The target is a bacterial nitrogen regulatory protein.

Target sequence: MFPEGFIDPQRILCGVEISSKKRSLEMLGGLFAATDSGLSQDMVFDALLQRERLGSTGLGRGIALPHARMAQIKRAVGAFIQTTQGVDFDAIDNQPVDLAFAMLVPEEATEEHLQLLSKLASLFGDKTFCDRLRQCRSPDEVIELIQQPSPEPSQQ

Starting binder sequence: QSEEEAETASAMLRFFDEVVLFDGHRGTWYMILVDLYEIAVRRGYDKLAEKLLRYYRRFRRAFRELGPDGDEDEPFFDEEPFRRFRRWLLRQQ

The two are predicted to dock like this:
């Protein structure tokens, strides 16, 4: 389960046309700023980019988990974009990314930060779940899928 | 500072035991080392930061040499450096 307010349809976009990692992080920055008047797009973009420069958050198989710690953040928040074409994220497997789930956490968070990243990585490590996400056409569909109970055991 | 560094290492150890070794998603390991490095640098834990940076470089190189998916007939990467790092964390307690 994710914290209260972590998932918000106002921070989800499906089928966006973006051609670069920079534009992806800028768009994600805008999504966070849209629901928090204490944030600006540039402020969030800079934070996401600074973390990204330490080492790509492209985990492979089309997934990226951009994230940053920010003093302005009082509770963890997430944003999600699904792109129509893959974007070069310098991912560990050199494959383009079309699913990006971004996370902002309070600057003092340590264990919560790691636990949330672990939950996201586990969720997005499920190929069937990611394939269903790629079929979503609206934020409500994405939220419904993310908030579903654990899927049935895999078929034999 | 030494006490705080030990507490941070203990939190990292719990995370590795509960998530990294259990979950098995190898793609998250190098990303988490970067996050741990950032935390160590921000808190001034120079020895921890230096060790984390060395392990990050080893894991990143291993991913690039072995490819994105090594769980078929070819291991994704050698876990021994990771287990050695975990043992080092234990000694910080």
């Amino acid at each position: 389960m994710f914290p209260e307010g972590f998932i918000d349809p106002q921070r989800i976009l499906c089928g966006v046309e973006i051609s670069s990692k920079k534009r992806s992080l800028e768009m994600l920055g805008g999504l966070f700023a849209a629901t928090d008047s204490g944030l600006s797009q540039d402020m969030v973009f800079d934070a996401l980019l600074q973390r990204e420069r330490l080492g790509s958050t492209g985990l492979g198989r089309g997934i990226a988990l951009p994230h940053a710690r920010m003093a302005q953040i009082k509770r963890a928040v997430g944003a999600f974009i699904q792109t129509t074409q893959g974007v070069d994220f310098d991912a560990i497997d050199n494959q383009p990314v079309d699913l990006a789930f971004a996370m902002l956490v309070p600057e003092e968070a340590t264990e919560e930060h790691l636990q949330l990243l672990s939950k996201l990585a586990s969720l997005f490590g499920d190929k069937t779940f990611c394939d269903r996400l790629r079929q979503c056409r609206s934020p409500d569909e994405v939220i419904e899928l993310i908030q579903q109970p654990s899927p049935e055991p895999s078929q034999q | 500072q030494s006490e705080e560094e030990a507490e941070t290492a203990s939190a990292m150890l719990r995370f590795f035991d509960e998530v990294v070794l259990f979950d098995g998603h190898r793609g998250t390991w190098y990303m988490i080392l970067v996050d741990l490095y950032e935390i160590a640098v921000r808190r001034g834990y120079d020895k921890l930061a230096e060790k984390l940076l060395r392990y990050y470089r080893r894991f990143r190189r291993a991913f690039r040499e072995l490819g994105p998916d090594g769980d078929e007939d070819e291991p994704f990467f050698d876990e021994e450096p990771f287990r050695r790092f975990r043992r080092w964390l234990l000694r910080q307690q």

All structures and binding outcomes here are computed predictions, untested by experiment.

## Step 1: Positions 15 and 34

The binder received Phe15→Leu and Val34→Lys. Phe15, in helix 1, had rested against target Leu114 and Ser118, and Val34, in helix 2, against target Arg51 and Leu54. The pair's predicted affinity trailed that of the starting design, which remained the current lead. No reliable pose emerged. A lysine beside target Arg51 may have been repelled, though neither mutation was tested alone.

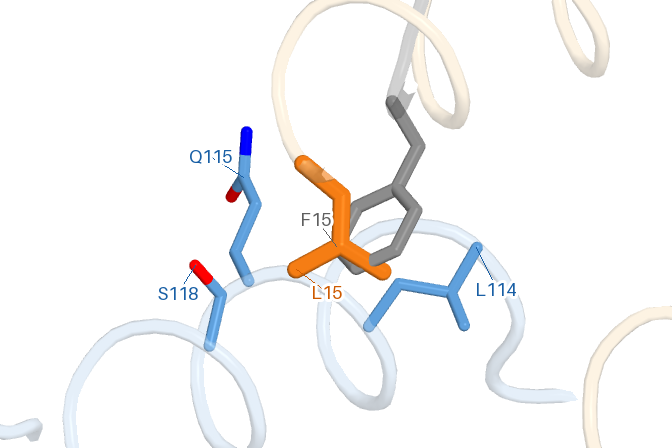
Phe15→Leu, with the old side chain in gray, the new in orange, and target Leu114, Gln115 and Ser118 in blue. Only one of the repeated predictions is pictured each time, with dashes for its possible hydrogen bonds; some don't hold up in repeat predictions, and the text doesn't count them.

## Step 2: Positions 15, 35, 38 and 69

This step combined Phe15→Val, Asp35→His, Glu38→Ser and Asp69→Phe. In binder helix 2, Asp35 had formed a salt bridge with target Arg51 and a hydrogen bond with His67, while Glu38 lay against target Leu54. Binder loop residue Asp69 had no stable contact. When evaluated, the set badly hurt predicted binding. The binder could not be placed confidently, but losing Asp35's polar bonds was a plausible cause.

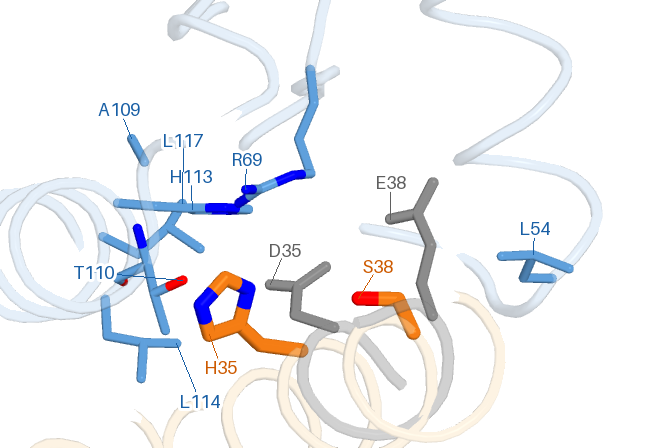
Asp35→His and Glu38→Ser, overlaid on the earlier pose near target Leu54, Arg69 and His113.

## Step 3: Positions 11 and 35

Ala11→Lys changed a helix 1 residue touching target Glu111, and Asp35→Trp replaced the partner of target Arg51 and His67. The computed verdict was a loss. With no dependable pose, one can only infer that a bulky, uncharged ring was a poor substitute for a small carboxylate.

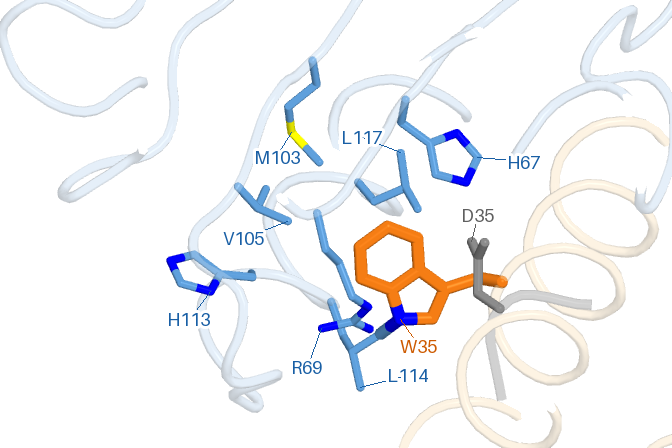
Asp35→Trp among target His67, His113, Leu114 and Leu117.

## Step 4: Positions 35 and 56

Asp35→Pro removed the same carboxylate, while Tyr56→Leu altered a helix 3 residue that grazed target Leu54 and Gly55. With both made, binding was expected to be far poorer. The pose was again uncertain. Proline cannot form a salt bridge and may also have distorted binder helix 2.

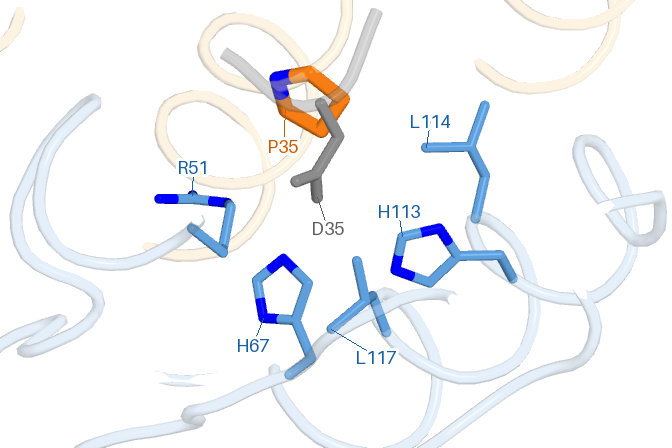
Asp35→Pro near target Arg51, His67 and His113.

## Step 5: Positions 15, 23 and 43

Phe15→Met, facing target Leu114 and Ser118, came with Asp23→Ala and Arg43→Gln. Binder Asp23 had brushed target Ser122, and Arg43 had hydrogen-bonded to target Thr110. In silico, affinity was on par with the current lead, which was retained. Met15 lay against target Thr110, Glu111 and Leu114, while Gln43 made no lasting contact. Neither the aromatic ring nor that hydrogen bond seemed essential.

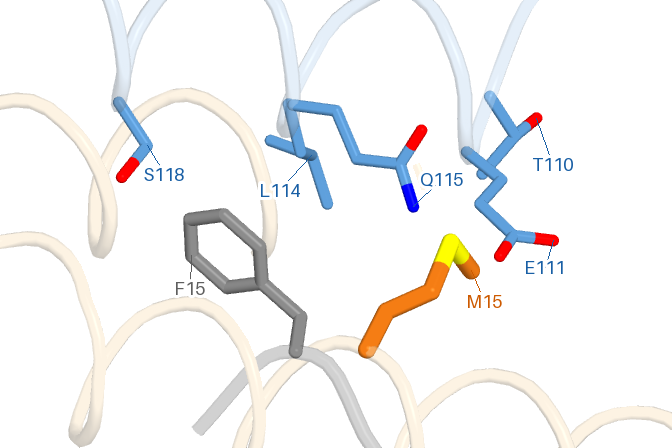
Phe15→Met beside target Thr110, Glu111 and Leu114.

## Step 6: Positions 19 and 39

Val19→Lys and Ile39→Gln changed peripheral binder residues, the first just reaching target Ser118 and the second target Arg69 and Thr110. Predicted affinity roughly equalled the current lead's, and neither mutation was kept. Lys19 had no steady partner and Gln39 only skimmed target Arg69, so there was probably little contact to lose.

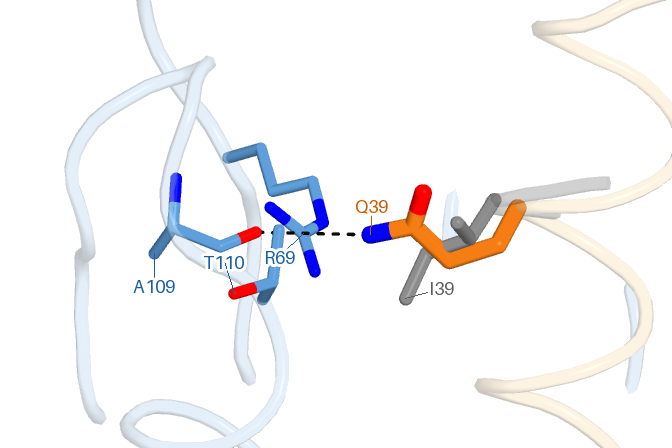
Ile39→Gln near target Arg69, Ala109 and Thr110.

## Step 7: Positions 15 and 34 again

Phe15→Ser and Val34→Asn put polar groups where the binder had met target Leu114 and Leu54, respectively. In the model, the pair hurt binding and gave no trustworthy pose. The likely cost was nonpolar cover for one or both leucines.

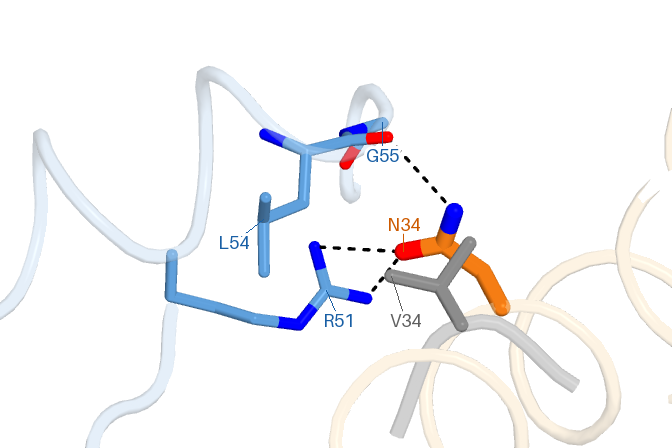
Val34→Asn beside target Arg51, Leu54 and Gly55.

## Step 8: Positions 3, 27 and 42

The mutations were Glu3→Phe, Gly27→Arg and Arg42→Glu. Binder Glu3 had no stable contact, and Gly27, in helix 2, scarcely reached target Leu59. Binder Arg42 had hydrogen-bonded to the target's Glu107 backbone but sat near its positive Arg69. The predicted verdict was a gain, and this variant became the current lead.

Glu42 now formed a salt bridge with target Arg69, plausibly turning repulsion into attraction. Arg27 lay against target Leu59 and Arg61, despite the latter's like charge, and Phe3 stayed off the interface. Their contributions could not be separated.

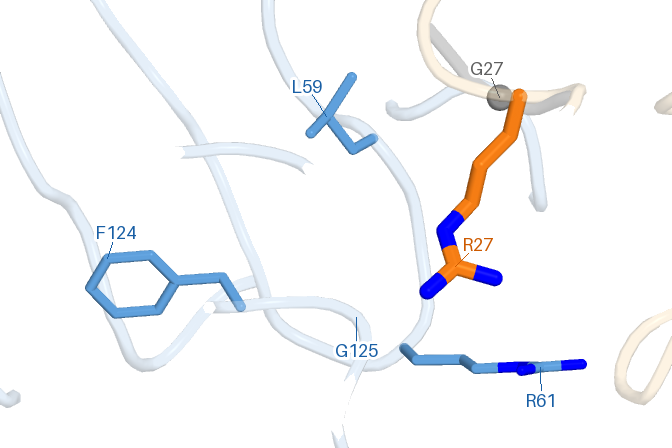
Gly27→Arg near target Leu59 and Arg61.

## Step 9: Positions 5 and 31

Glu5→Gln, away from the interface, accompanied Met31→Ile in helix 2. Met31 had touched target Thr57, Leu59, Leu65, His67 and Leu117, with its backbone bonded to Arg51. With these changes, binding was expected to be better, and both were carried forward.

Ile31 kept the backbone bond and the contact with target Thr57. Its reduced contacts did not explain the gain, though a less flexible side chain may cost less to immobilize.

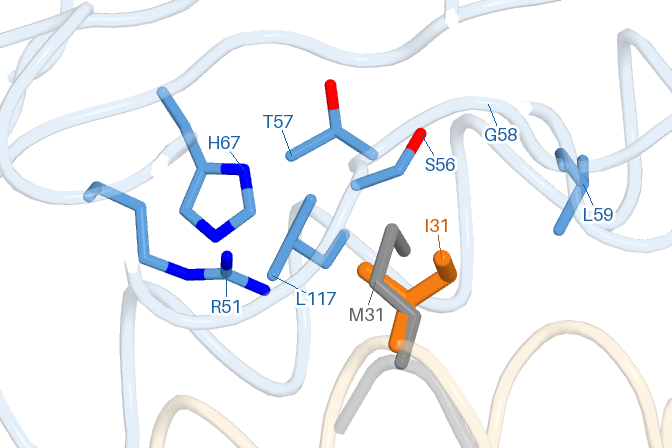
Met31→Ile among target Arg51, Thr57, Leu59 and His67.

## Step 10: Positions 27, 39 and 72

Arg27→Glu was combined with Ile39→Val and Glu72→Asp. In the current lead, Arg27 bonded to the target's Leu59 backbone and paired with its Asp93. Binder Ile39 touched target Thr110, and loop residue Glu72 grazed target Arg61. In silico, affinity declined.

Glu27 gained a salt bridge to target Arg61 but lost both of arginine's bonds, apparently a poor trade. Val39 still met target Thr110, while Asp72 made no steady contact.

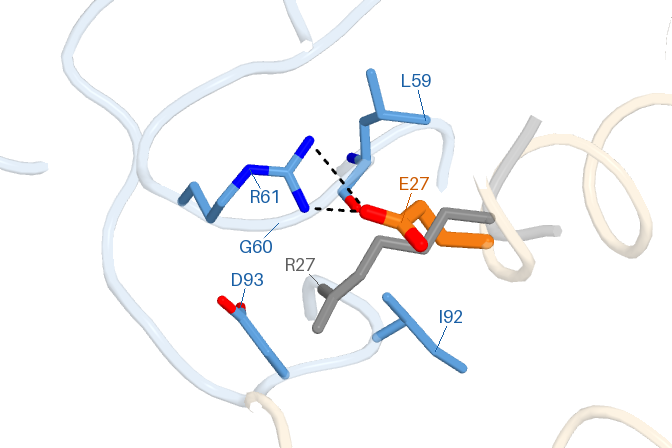
Arg27→Glu near target Leu59, Arg61 and Asp93.

## Step 11: Positions 19, 32 and 72

This step made Val19→Phe, Ile32→Thr and Glu72→Lys. Ile32, in helix 2, had nestled against target Leu114 and Leu117, while Val19 and Glu72 lightly touched target Ser118 and Arg61, respectively. Modelled affinity fell short of the current lead's.

Phe19 reached target Ser118 and Ala121, but binder Arg27 lost its hold on target Leu59. Thr32 put a hydroxyl against the two leucines, and Lys72 put positive charge near target Arg61. Either could have been costly.

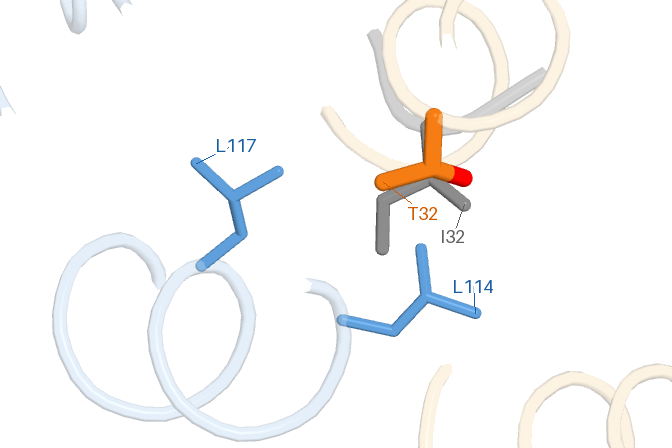
Ile32→Thr against target Leu114 and Leu117.

## Step 12: Positions 19 and 72

Val19→Ala and Glu72→Asn revisited the light contacts with target Ser118 and Arg61. Evaluated together, they hurt predicted binding. Both new residues still brushed the same partners, so the contacts offered no clear explanation, although lost negative charge near target Arg61 may have mattered.

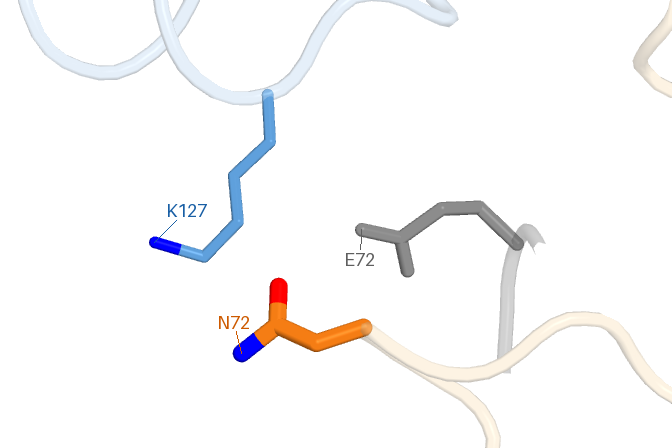
Glu72→Asn with target Lys127, the old binder overlaid on the new pose.

## Step 13: Positions 4, 15, 25 and 28

Glu4→Arg, outside the interface, joined Phe15→Leu, His25→Asn and Thr28→Ala. Phe15 had covered target Leu114, Gln115 and Ser118. The binder's loop residue His25 had touched target Ser122, and its Thr28 had met target Ser118 and Ala121. The computed verdict was a gain, and all four entered the current lead.

Asn25 hydrogen-bonded to target Ser122, Leu15 retained target Leu114, and Ala28 made only glancing contact. The new bond or the smaller side chains may have improved the fit. Leucine's acceptance here also pointed to Lys34 as the likelier problem in step 1.

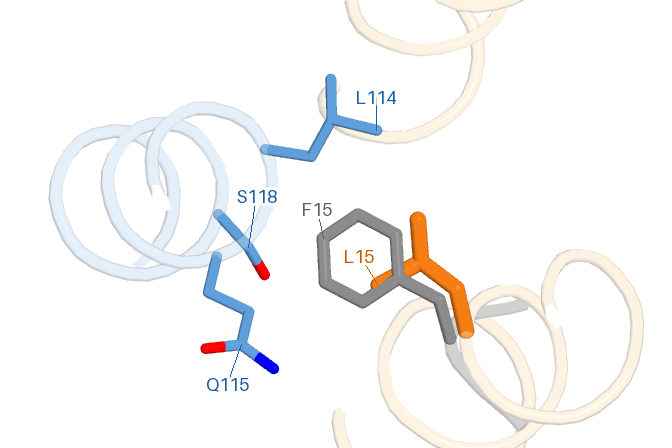
Phe15→Leu beside target Leu114, Gln115 and Ser118.

## Step 14: Positions 30 and 70

Tyr30→Val shortened a helix 2 residue resting on target Ile92, and Gly70→Glu changed a loop position with no stable partner. With both made, binding was predicted to be better, and the variant became the current lead.

Val30 still met target Ile92, while Glu70 remained free. Binder Arg60 gained contacts with target Ile92 and the Asp90 backbone, as binder Arg64 lost its bonds to that loop. The smaller valine may have let the loop settle differently.

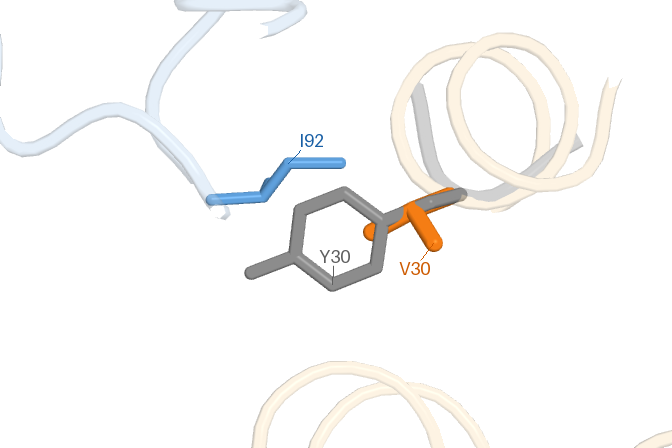
Tyr30→Val against target Ile92.

## Step 15: Positions 19, 27, 38 and 42

Val19→Ile, near target Ser118, came with Arg27→Tyr, Glu38→Arg and Glu42→Asp. Arg27 had paired with target Asp93, and both glutamates with target Arg69. In silico, affinity declined sharply.

Ile19 met target Ser118 and Asp42 kept its salt bridge, but Tyr27 lost the pairing with target Asp93, and Arg38 faced target Arg69 with a like charge. Disrupted charge pairing was the likeliest cause.

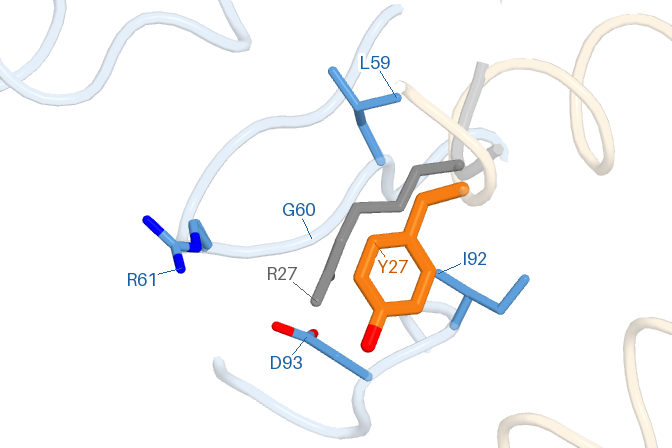
Arg27→Tyr near target Leu59, Ile92 and Asp93.

## Step 16: Positions 23 and 43

Asp23→Gln altered a residue skirting target Ser118 and Ser122, and Arg43→Glu one that by now only grazed target Thr110. Predicted affinity about matched the current lead's, so neither was adopted. Gln23 hydrogen-bonded to target Ser118, and Glu43 had no steady contact. A bond at the rim may offer little over one to water.

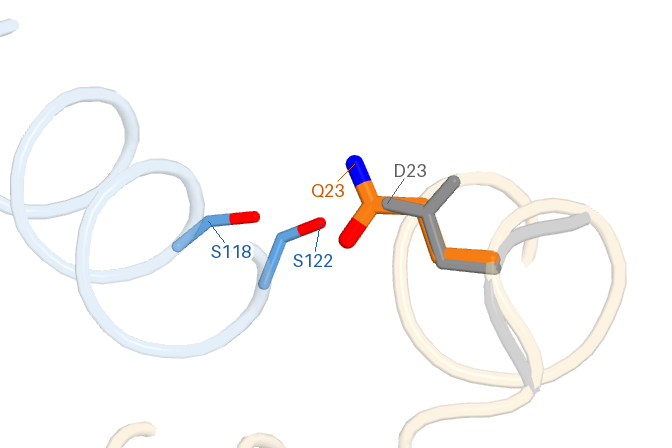
Asp23→Gln beside target Ser118 and Ser122.

## Step 17: Positions 25 and 68

Asn25→Ile and Pro68→Glu changed binder loops. In the current lead, Asn25 hydrogen-bonded to the backbone of target Ala121, and Pro68 just reached target Gln95. On evaluation, the pair severely hurt modelled binding.

Ile25 lay against target Ser118, Ala121 and Ser122 without that bond, Glu68 found no partner, and binder Arg27 lost its salt bridge to target Asp93. Added packing apparently could not replace the polar bonds, though removing proline may also have loosened its loop.

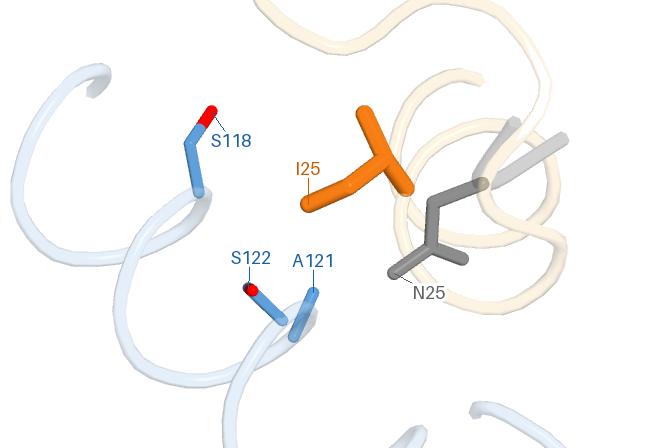
Asn25→Ile near target Ser118, Ala121 and Ser122.

## Step 18: Positions 31, 35, 56 and 72

The binder received Ile31→Met, Asp35→Met, Tyr56→His and Glu72→Arg. Ile31 had touched target Thr57 and Leu59, and Tyr56 had brushed target Gly55 and Ser56. Asp35 had bonded to target Arg51 and His67, and Glu72 to target Arg61. With all four made, binding was expected to be far poorer.

Met31 preserved isoleucine's contacts and His56 stayed marginal. Met35 touched target His67 and Leu114 but lost both polar bonds, while Arg72 lost its salt bridge. Removing the two acids probably did most of the damage.

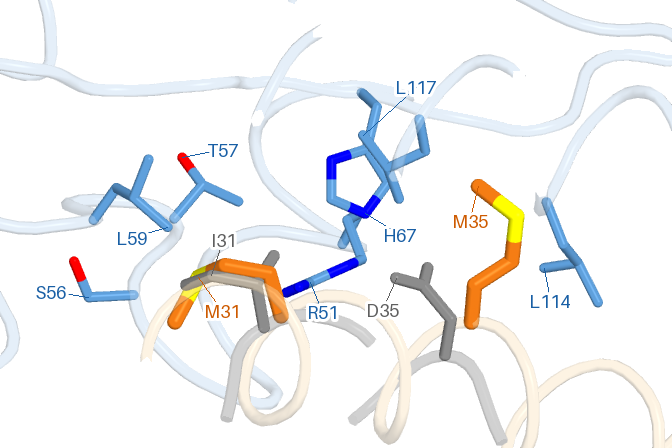
Ile31→Met and Asp35→Met among target Arg51, Thr57, Leu59 and His67.

## What the predictions favored

The best design came from step 14 and was predicted to bind far better than the start, with a confidently modelled interface. It carried Glu3→Phe, Glu4→Arg, Glu5→Gln, Phe15→Leu, His25→Asn, Gly27→Arg, Thr28→Ala, Tyr30→Val, Met31→Ile, Arg42→Glu and Gly70→Glu.

Final binder sequence: QSFRQAETASAMLRLFDEVVLFDGNRRAWVIILVDLYEIAVERGYDKLAEKLLRYYRRFRRAFRELGPDEDEDEPFFDEEPFRRFRRWLLRQQ

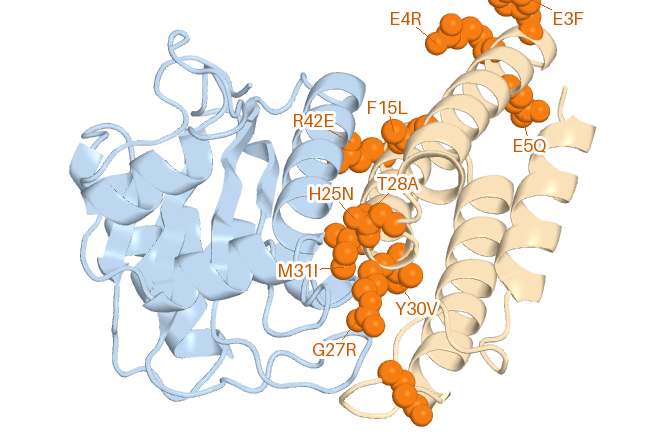
The final complex, with the target in pale blue, the binder in pale orange and side chains changed from the start as orange spheres.

Because mutations always came in groups, individual preferences remain inferences. Binder helix 2 carried most of the interface, and the predictions favored acids facing the target's arginines: Asp35 at target Arg51 and nearby His67, Glu38 and Glu42 at target Arg69, and loop residues Asp71 and Glu72 at target Arg61. Conversely, binder Arg27 and Arg60 suited target Asp93 and Asp90.

Between these charges, the models favored compact nonpolar side chains: Val30 on target Ile92, Ile31 on target Thr57 and Leu59, Val34 on target Leu54, and Leu15 and Ile32 on target Leu114. Binder position 25 suited a small hydrogen-bonding residue, while positions 23 and 43 were tolerant.

The predictions argued against replacing binder Asp35 or Glu72, since every variant that did so fared worse. They also disfavored polar residues at binder positions 32 and 34, a purely nonpolar one at 25, and positive charge facing target Arg69.